The target is an ACT domain-containing protein from an Alphaproteobacteria bacterium, and the binder is a nanobody, a single antibody domain that reaches its target mainly with three loops, CDR1 to CDR3. The reported structures and shifts in binding are what a computational model predicts, not what anyone has observed.

Target sequence: MSQFAATVADDNSPATSCFFVHARAEAGVIPRVLELFAKRGLVPTAWRSATSGPDHAMLTIDIRMRGLGSEATDYIAACLRQIVNVEAVLTTQVNATG

Starting design: QVQLVESGGGLVQAGGSLRLSCTASGRTSSITILAWFRQAPGKEREFLATVKVSNGSKYYMDSVKGRFTISRDKGKNTVYLQMDSLKPEDTAVYYCTALDVKEGRGQYWGQGTQVTVSS

Predicted complex (target, then binder):
């Protein structure tokens, strides 16, 4: 049963979900992405956005969120993919929280 | 479902080149995005590059732009990462990922291939 206590301690370091959003650089995208997290009571742990590509027409948003399971991560990613001008959302989970 | 197998990793000297391959098998007809990530020891998994299946559009993170090239052979369901001018900080496990357009759990990962760049 001491393994259970160690497992619980490991489980208390929840994975960080990373979302990599690729979108057209349209002003409404960032607010819509943020609203999706806000309406679920979620505050991204980290956020970075930048325009890139020809004529700065591409927008990339790198989002981190602690404490999501893989199922919640996939659900949020699917919701993000439905936002107008979002062209792709890729995700990963990391073993350690940052 | 979809299975991804990376290959082409190995040991290379700084300034050298490697070409990584990732072959997708299974239900591949609905894959829309193929991408490469990497994870260096003690660091978080890092996004590198994507290619859209529908039109071949490519995107690169600034850290690898100009040194790495993503490409695709649609006849073989294979995506490549050509890595030139390699540096020791490129040492990592490189992962392929594929995005299926279906809602929910549509992103698949390979098991990774090790790249080690020695100085």
């Amino acid at each position: 049963m001491s393994q259970f206590a160690a497992t619980v301690a490991d489980d208390n370091s929840p994975a960080t979900s990373c979302f990599f959003v690729h979108a057209r650089a349209e002003a409404g995208v960032i607010p819509r992405v943020l609203e999706l997290f806000a309406k679920r009571g979620l505050v991204p742990t980290a956020w970075r956005s930048a325009t890139s590509g020809p004529d700065h027409a591409m927008l990339t948003i790198d989002i981190r969120m602690r404490g999501l399971g893989s199922e919640a991560t996939d659900y949020i990613a699917a919701c993000l993919r439905q936002i107008v001008n979002v062209e792709a959302v890729l995700t990963t989970q990391v073993n350690a929280t940052g | 479902q979809v299975q991804l197998v990376e290959s082409g990793g190995g040991l290379v000297q700084a300034g050298g080149s490697l070409r990584l391959s990732c072959t997708a098998s299974g239900r591949t007809s609905s894959i829309t995005i193929l991408a490469w990530f990497r994870q260096a020891p003690g660091k978080e998994r890092e996004f590198l590059a994507t290619v859209k299946v529908s039109n071949g559009s490519k995107y690169y993170m600034d850290s690898v732009k100009g040194r790495f090239t993503i490409s695709r052979d649609k006849g073989k369901n294979t995506v490549y990462l050509q890595m030139d001018s390699l540096k020791p900080e490129d040492t990592a496990v490189y992962y392929c990922t594929a995005l299926d357009v279906k809602e929910g759990r549509g992103q698949y990962w390979g098991q990774g291939t090790q790249v080690t760049v020695s100085s």

Residues are numbered sequentially along each chain as shown. The starting design sits against strands of the target, with an oily center and charged edges. In the center, binder Phe37 and Phe47, both framework residues, pack on target Phe20 and Leu90, while Ile33 (CDR1) and Leu99 (CDR3) also cover Leu90. Tyr59 (CDR2) lies on target His22 and Thr60. Gln107 (CDR3) packs on target Leu90 and Thr91 and hydrogen-bonds to Thr91, including its backbone. Around the rim, three salt bridges pair binder Lys52 with target Glu87, binder Glu44 with target Arg64, and binder Arg105 with target Asp74. This design is the first template. Each new design changes the current template, which is replaced only when a design is predicted to be better.

What happens when two oily loop residues are trimmed, Ile33→Val in CDR1 plus Leu99→Ser in CDR3?

Prediction: this design is predicted to weaken binding, so the template stays. In the template, Ile33 packs on target Ala88 and Leu90, and Leu99 on target Arg81 and Leu90. The model finds no reliable placement for the variant, so its new contacts cannot be read. One likely factor is that serine is small and polar where leucine offered an oily surface, though the two mutations are not separated.

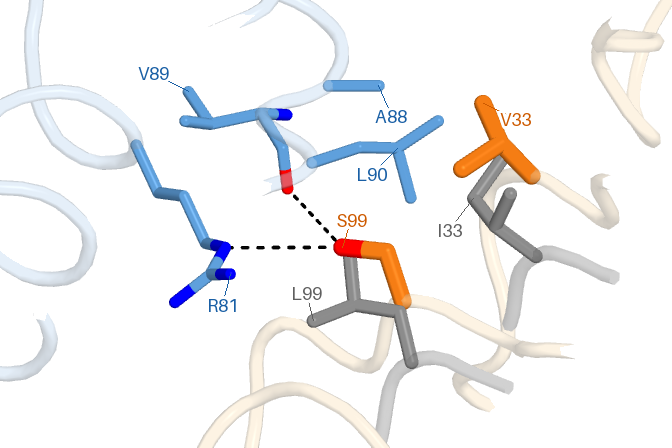
Ile33→Val and Leu99→Ser, with the old side chains gray, the new ones orange and target residues Arg81, Ala88, Val89 and Leu90 blue. In every panel, a dashed line is a polar contact in that particular model; the text goes by what most predictions agree on, which may be fewer bonds.

Can the binder take more bulk through Ala35→Ile in CDR1 plus Glu103→Phe in CDR3?

Prediction: predicted affinity is far lower, and the template is kept. Ala35 only grazes target Leu90, and Glu103 has no lasting contact with the target. The variant's pose is too uncertain to show what replaces them. Isoleucine is much larger than alanine and may crowd a close-fitting spot, but Phe103 could equally be to blame.

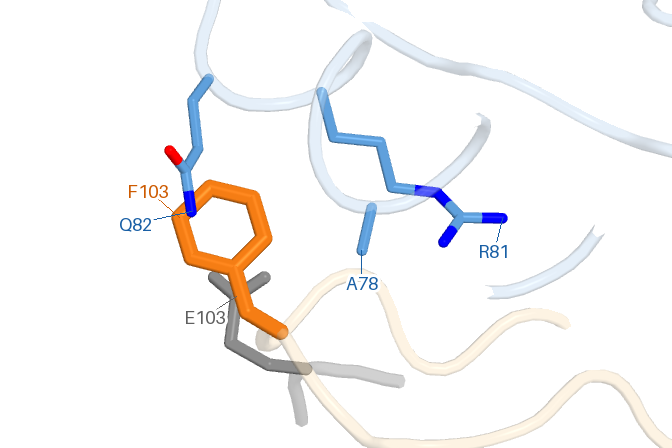
Glu103→Phe laid onto the earlier design's pose, near target residues Ala78, Arg81 and Gln82.

What if CDR3 is reworked at four places, with Leu99→Phe plus Gly104→Arg plus Arg105→Thr plus Gln107→Lys?

Prediction: the design strongly underperforms the template in silico and is set aside. The template uses Leu99 against target Arg81 and Leu90, Arg105 in a salt bridge with target Asp74, and Gln107 in hydrogen bonds with target Thr91. Gly104 touches nothing steadily. Threonine carries no charge, so it cannot keep the salt bridge, which may be part of the loss. The variant has no dependable pose from which to judge the rest.

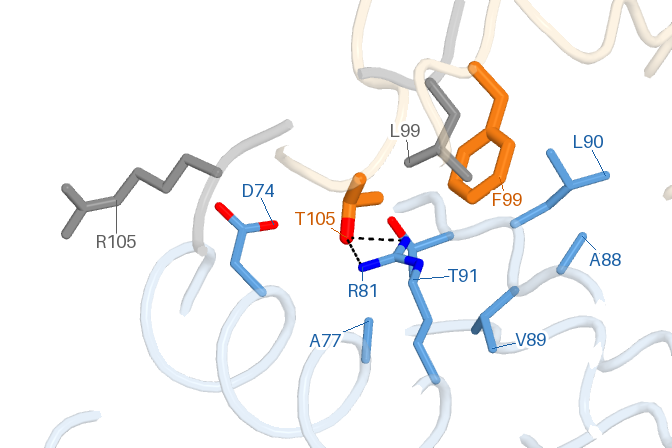
Leu99→Phe and Arg105→Thr, near target residues Asp74, Arg81, Leu90 and Thr91.

Does a change spread over all three loops work, with Ile33→Trp plus Thr50→Glu plus Arg105→His plus Gln107→Thr?

Prediction: it is computed to be highly unfavorable, and the template is unchanged. Ile33 packs on target Ala88 and Leu90, Thr50 brushes target His22 and Leu90, Arg105 pairs with target Asp74, and Gln107 holds target Thr91. The model cannot place the variant with confidence. Glu50 would put a charge beside oily Leu90, a plausible cost, but four mutations at once hide their separate effects.

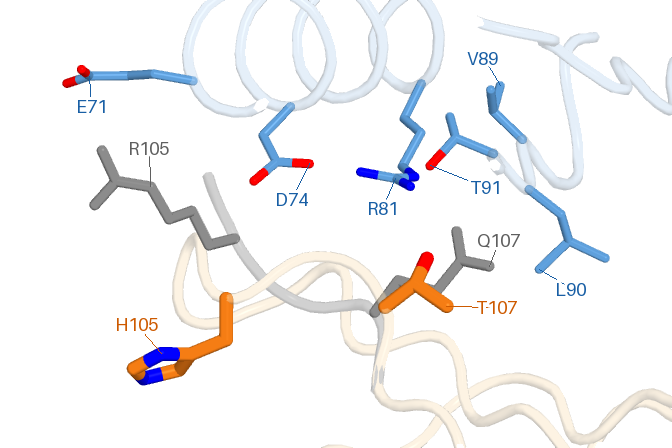
Arg105→His and Gln107→Thr laid onto the earlier design's pose, near target residues Asp74, Leu90 and Thr91.

How does the interface respond to Lys52→Asp plus Tyr59→Arg in CDR2, joined by Leu99→Phe plus Arg105→Lys in CDR3?

Prediction: predicted affinity drops by a large margin, and the template remains. Lys52 makes a salt bridge with target Glu87, and Tyr59 packs on target His22 and Thr60. Leu99 covers target Arg81 and Leu90, while Arg105 pairs with target Asp74. No trustworthy pose emerges for the variant. Asp52 has the same charge as Glu87, so attraction probably turns into repulsion there; the other three shares are unknown.

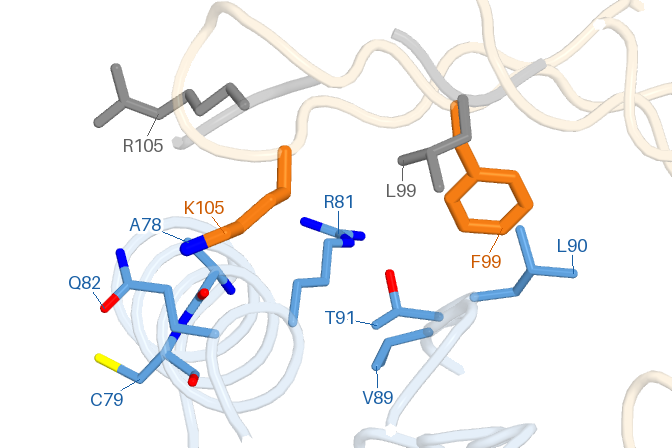
Leu99→Phe and Arg105→Lys laid onto the earlier design's pose, near target residues Arg81, Leu90 and Thr91.

Would a gentler swap at one aromatic, Tyr59→Phe, combine well with Leu99→Tyr plus Gly104→Leu in CDR3?

Prediction: the design is predicted to weaken binding, and the template holds. Tyr59 packs on target His22 and Thr60, Leu99 on target Arg81 and Leu90, and Gly104 has no firm partner. The new arrangement is unclear. Tyr99 is bulkier and more polar than leucine, which may suit the oily surface of Leu90 less well, but no mutation is tested alone.

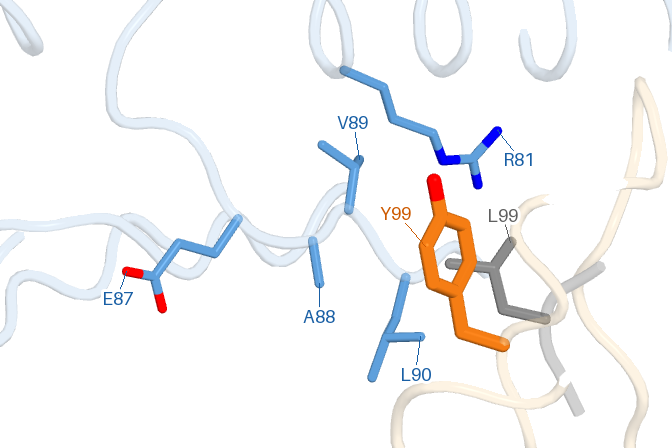
Leu99→Tyr, near target residues Arg81, Glu87, Ala88 and Leu90.

What do two acids in CDR2, Lys52→Glu plus Tyr59→Glu, do alongside Leu99→Trp plus Gly104→Leu in CDR3?

Prediction: this one falls far below the template in predicted affinity and is dropped. The Lys52 salt bridge with target Glu87 is at stake again, as are the packing of Tyr59 on target His22 and Thr60 and that of Leu99 on target Arg81 and Leu90. The variant's contacts cannot be resolved. Glu52 would place like charge near Glu87, a probable part of the penalty.

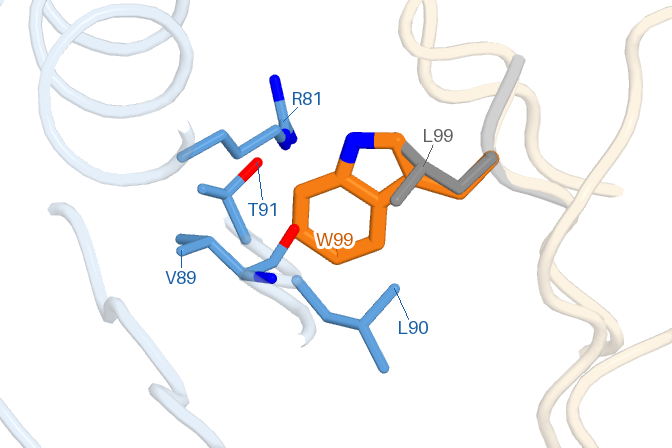
Leu99→Trp laid onto the earlier design's pose, near target residues Arg81, Leu90 and Thr91.

Can charge be rearranged with Tyr59→Lys in CDR2 plus Arg105→Asp in CDR3?

Prediction: the pair is computed to be unfavorable, so the template survives. Tyr59 rests on target His22 and Thr60, and Arg105 pairs with target Asp74. The variant lacks a clear pose. Asp105 carries the same charge as Asp74, so it would be expected to repel where arginine attracted, while Lys59 gives up an aromatic ring. Either could matter.

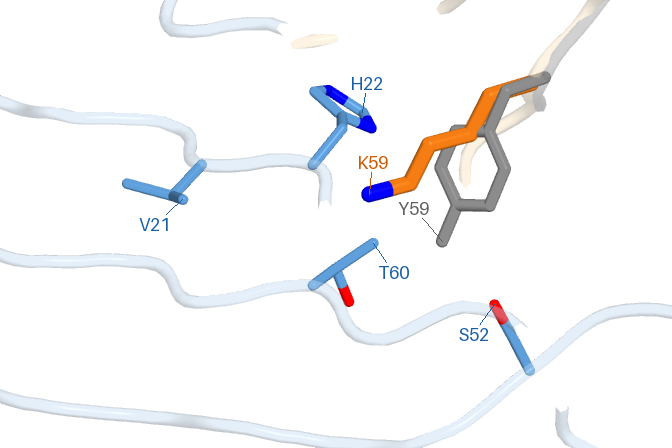
Tyr59→Lys laid onto the earlier design's pose, near target residues His22, Ser52 and Thr60.

What do larger side chains on CDR2 bring, with Val53→Trp plus Ser57→Arg?

Prediction: predicted affinity is higher, and this design becomes the template. Ser57 has no steady contact before; Arg57 packs on target Glu87 and forms a salt bridge with it. Lys52 loses its own salt bridge to Glu87, while Tyr59 gains packing on target Met58 and a hydrogen bond to Glu87. Trp53 touches nothing steadily. The new positive charge beside Glu87 is a reasonable explanation, although Trp53 is not tested apart.

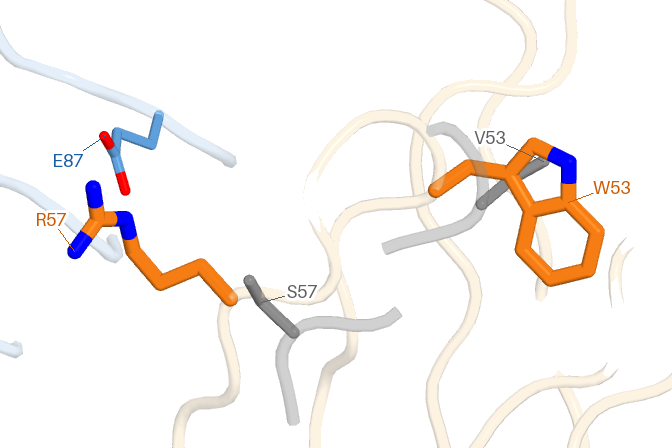
Val53→Trp and Ser57→Arg, near target residue Glu87.

How much can the neighbors of Arg57 vary, with Lys58→Glu plus Tyr59→Thr?

Prediction: the design is predicted to weaken binding severely, and the template with Arg57 stays. Tyr59 now packs on target His22 and Met58 and hydrogen-bonds to Glu87 and to the backbone of Ala23. Thr59 merely grazes His22. Lys58 gives up a slight touch on Met58, and framework Phe37 no longer packs on target Thr92. The small threonine cannot replace the tyrosine ring, a likely major cost, though Glu58 may contribute.

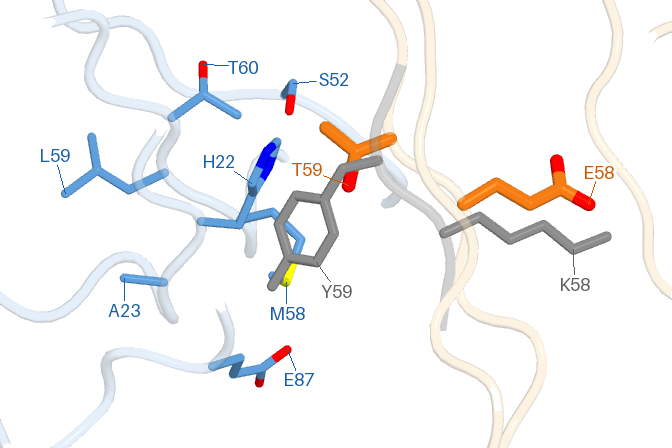
Lys58→Glu and Tyr59→Thr, near target residues His22, Ala23, Met58 and Glu87.

What follows from making loop residues smaller, with Thr32→Ser plus Ile33→Ala in CDR1 plus Arg105→Ser in CDR3?

Prediction: the design outperforms the template in silico and replaces it. Ile33 packs on target Ala88 and Leu90, whereas Ala33 only skims Ala88. In this template Arg105 has no steady contact left to lose, and Ser105 lightly meets target Arg81. Meanwhile Ala35 now packs on Leu90, and Lys52 packs on Glu87 and hydrogen-bonds to its backbone. Less bulk at position 33 may let neighbors settle closer, but that is only an inference from three joint mutations.

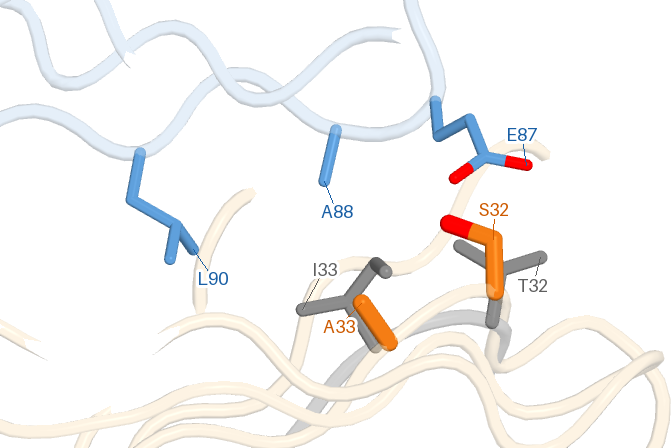
Thr32→Ser and Ile33→Ala, near target residues Glu87, Ala88 and Leu90.

Can CDR2 be rebuilt with Lys52→His plus Asn55→Ile plus Arg57→Gln plus Tyr59→Trp?

Prediction: predicted affinity is much lower, and the template is retained. All four template residues engage target Glu87: Lys52 by packing and a backbone hydrogen bond, Asn55 by a hydrogen bond, Arg57 by a salt bridge, and Tyr59 by a hydrogen bond. Tyr59 also packs on target His22, Ala23, Met58 and Thr60. The variant cannot be placed reliably. Neutral Gln57 cannot form the salt bridge, one probable loss among several.

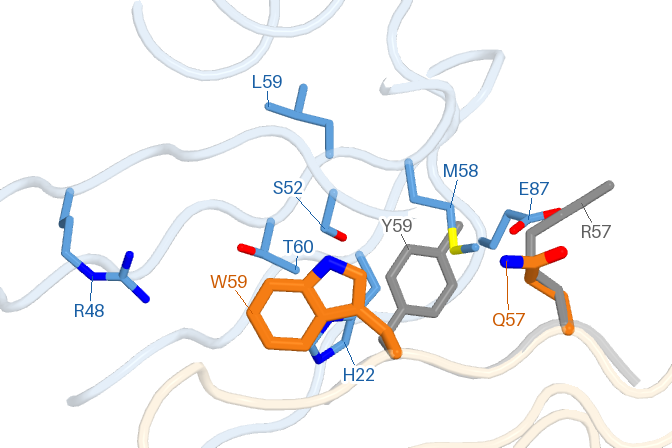
Arg57→Gln and Tyr59→Trp laid onto the earlier design's pose, near target residues His22, Met58, Thr60 and Glu87.

Is there anything to gain from Asn55→Thr in CDR2 plus Ser105→Gln in CDR3?

Prediction: binding is predicted to be essentially unchanged, so the template is not replaced. Asn55 gives up its hydrogen bond to target Glu87, and Thr55 finds no steady partner. Gln105, longer than serine, packs on target Ala78 instead of lightly touching Arg81. A small loss and a small gain may cancel.

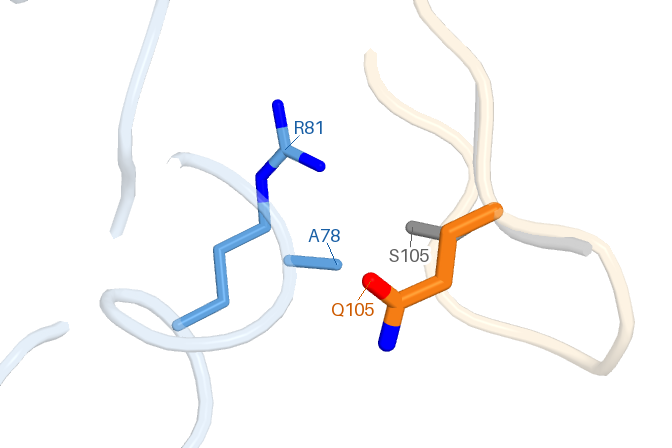
Ser105→Gln, near target residues Ala78 and Arg81.

What if two CDR2 side chains shrink, Thr50→Gly plus Tyr59→Val?

Prediction: the design is computed to be strongly unfavorable, and the template stands. Thr50 packs on target His22 and Leu90, while Gly50 has no steady contact. Val59 keeps only packing on His22, losing Tyr59's hydrogen bonds to Glu87 and the Ala23 backbone. Ala35 and Asn55 also lose their contacts with Leu90 and Glu87. Both new side chains offer less surface, which fits the drop without dividing the blame.

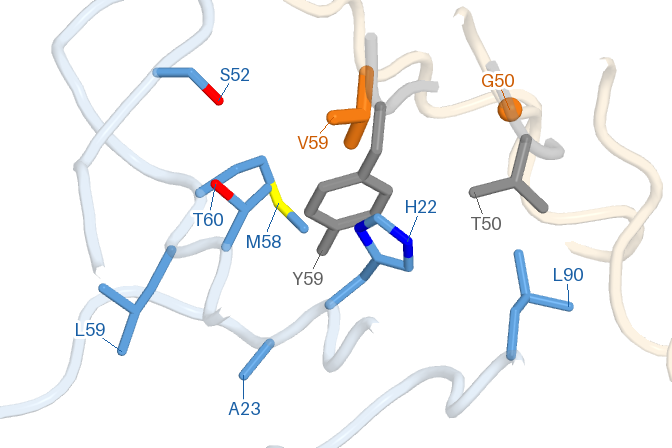
Thr50→Gly and Tyr59→Val, near target residues His22, Ala23, Met58 and Leu90.

Can residues away from the target matter, as with Leu34→Met in CDR1 plus Lys102→Gly in CDR3?

Prediction: predicted affinity rises, and this becomes the template. Neither position has steady contact with the target before or after. Elsewhere, Thr50 gains a hydrogen bond to target His22, while framework Asp62 loses a salt bridge with target Arg48 and Leu99 stops packing on Ala88. These mixed changes do not explain the gain.

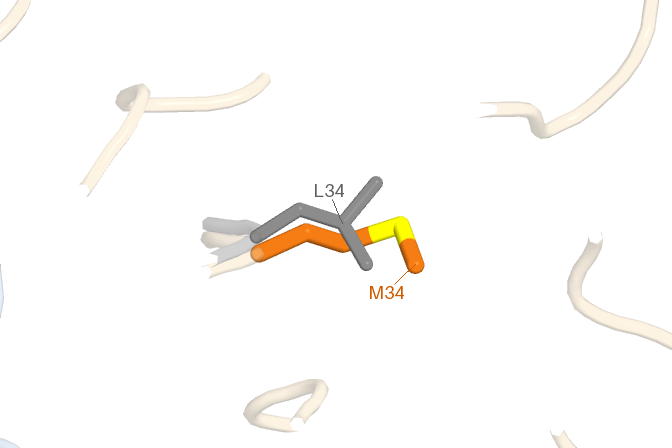
Leu34→Met, with no target residue close enough to be drawn.

Does a less polar CDR2 work, with Lys52→Val plus Ser54→Gly plus Asn55→Thr, alongside Leu99→Ile in CDR3?

Prediction: the design is predicted to strengthen binding and is carried forward as the template. Val52 still packs on target Glu87 but loses the hydrogen bond Lys52 made to its backbone, and Thr55 loses Asn55's bond to Glu87. Position 54 has no steady contact either way. Ile99 packs on both Arg81 and Leu90, where Leu99 in this template reaches only Arg81. That extra oily contact may help, but the four mutations remain entangled.

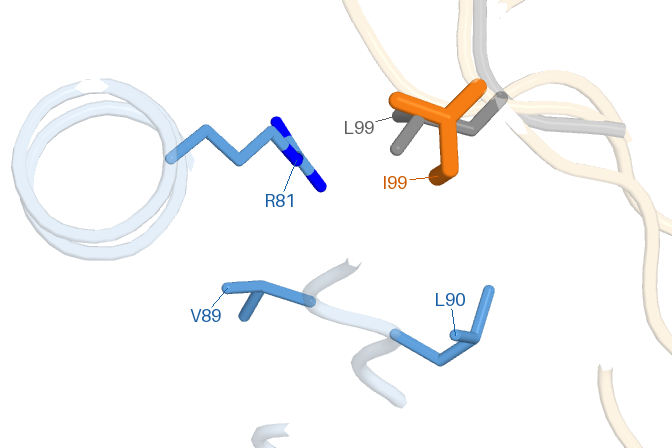
Leu99→Ile, near target residues Arg81, Val89 and Leu90.

Is there more to find with Val52→Leu plus Lys58→Thr in CDR2 plus Val101→Leu plus Gly106→Lys in CDR3?

Prediction: the design is computed to be roughly equal to the template, which therefore stays. Leu52 packs on target Glu87 just as Val52 does, and Thr58 grazes Met58 just as Lys58 does. Leu101 and Lys106 add faint touches on target Arg81, Ser105 gains contacts with Ala78 and Arg81, and Trp109 packs on Thr92. The additions are mostly light, which may be why they bring no clear advantage.

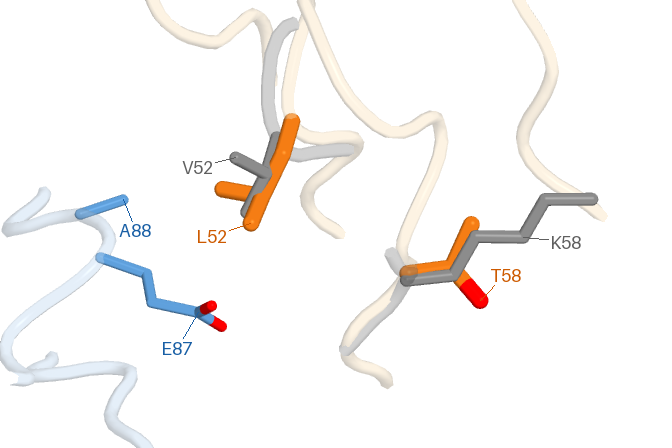
Val52→Leu and Lys58→Thr, near target residues Glu87 and Ala88.

The best design overall is therefore the template carrying Val52, Gly54, Thr55 and Ile99 on top of the earlier accepted mutations. Its predicted affinity is far higher than that of the starting design.

Best design: QVQLVESGGGLVQAGGSLRLSCTASGRTSSISAMAWFRQAPGKEREFLATVVWGTGRKYYMDSVKGRFTISRDKGKNTVYLQMDSLKPEDTAVYYCTAIDVGEGSGQYWGQGTQVTVSS

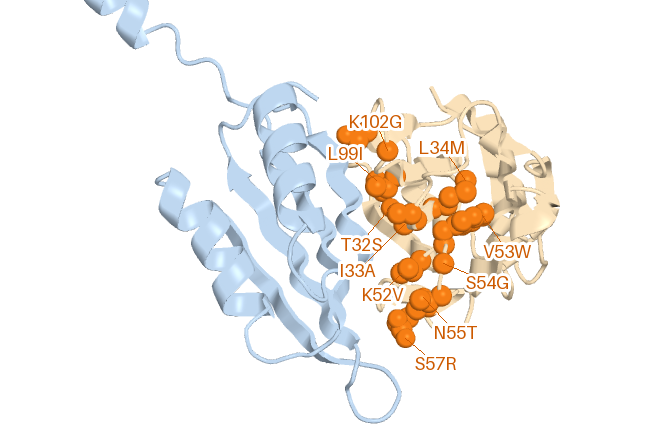
The whole final complex, with the target pale blue, the binder pale orange and the side chains that differ from the start shown as orange spheres.

What does this target want from a binder? The predictions favor an oily center over target Phe20, His22 and Leu90. Framework Phe37 and Phe47 supply much of it and are never varied here, so their importance is read from contacts alone. At position 99, a mid-sized aliphatic side chain looks best: isoleucine appears in a favorable design, while serine and the aromatics appear only in weaker ones, always with other mutations. Position 33 tolerates alanine.

Tyrosine at 59 is the most consistent preference. Every design that replaces it is predicted to be worse, though never as a single change. Its ring packs on target His22 and Met58, and it hydrogen-bonds to Glu87 and the Ala23 backbone. Threonine at 50 and glutamine at 107 also deserve keeping, since the designs that alter them do poorly, again in combination.

Near target Glu87, the predictions favor arginine at 57. Position 52 can be a plain aliphatic residue, but acids there look risky. The original Arg105 salt bridge seems dispensable, since serine at 105 sits in the best design. Finally, a contact count is not a full guide: one favorable design changes two residues that never steadily touch the target.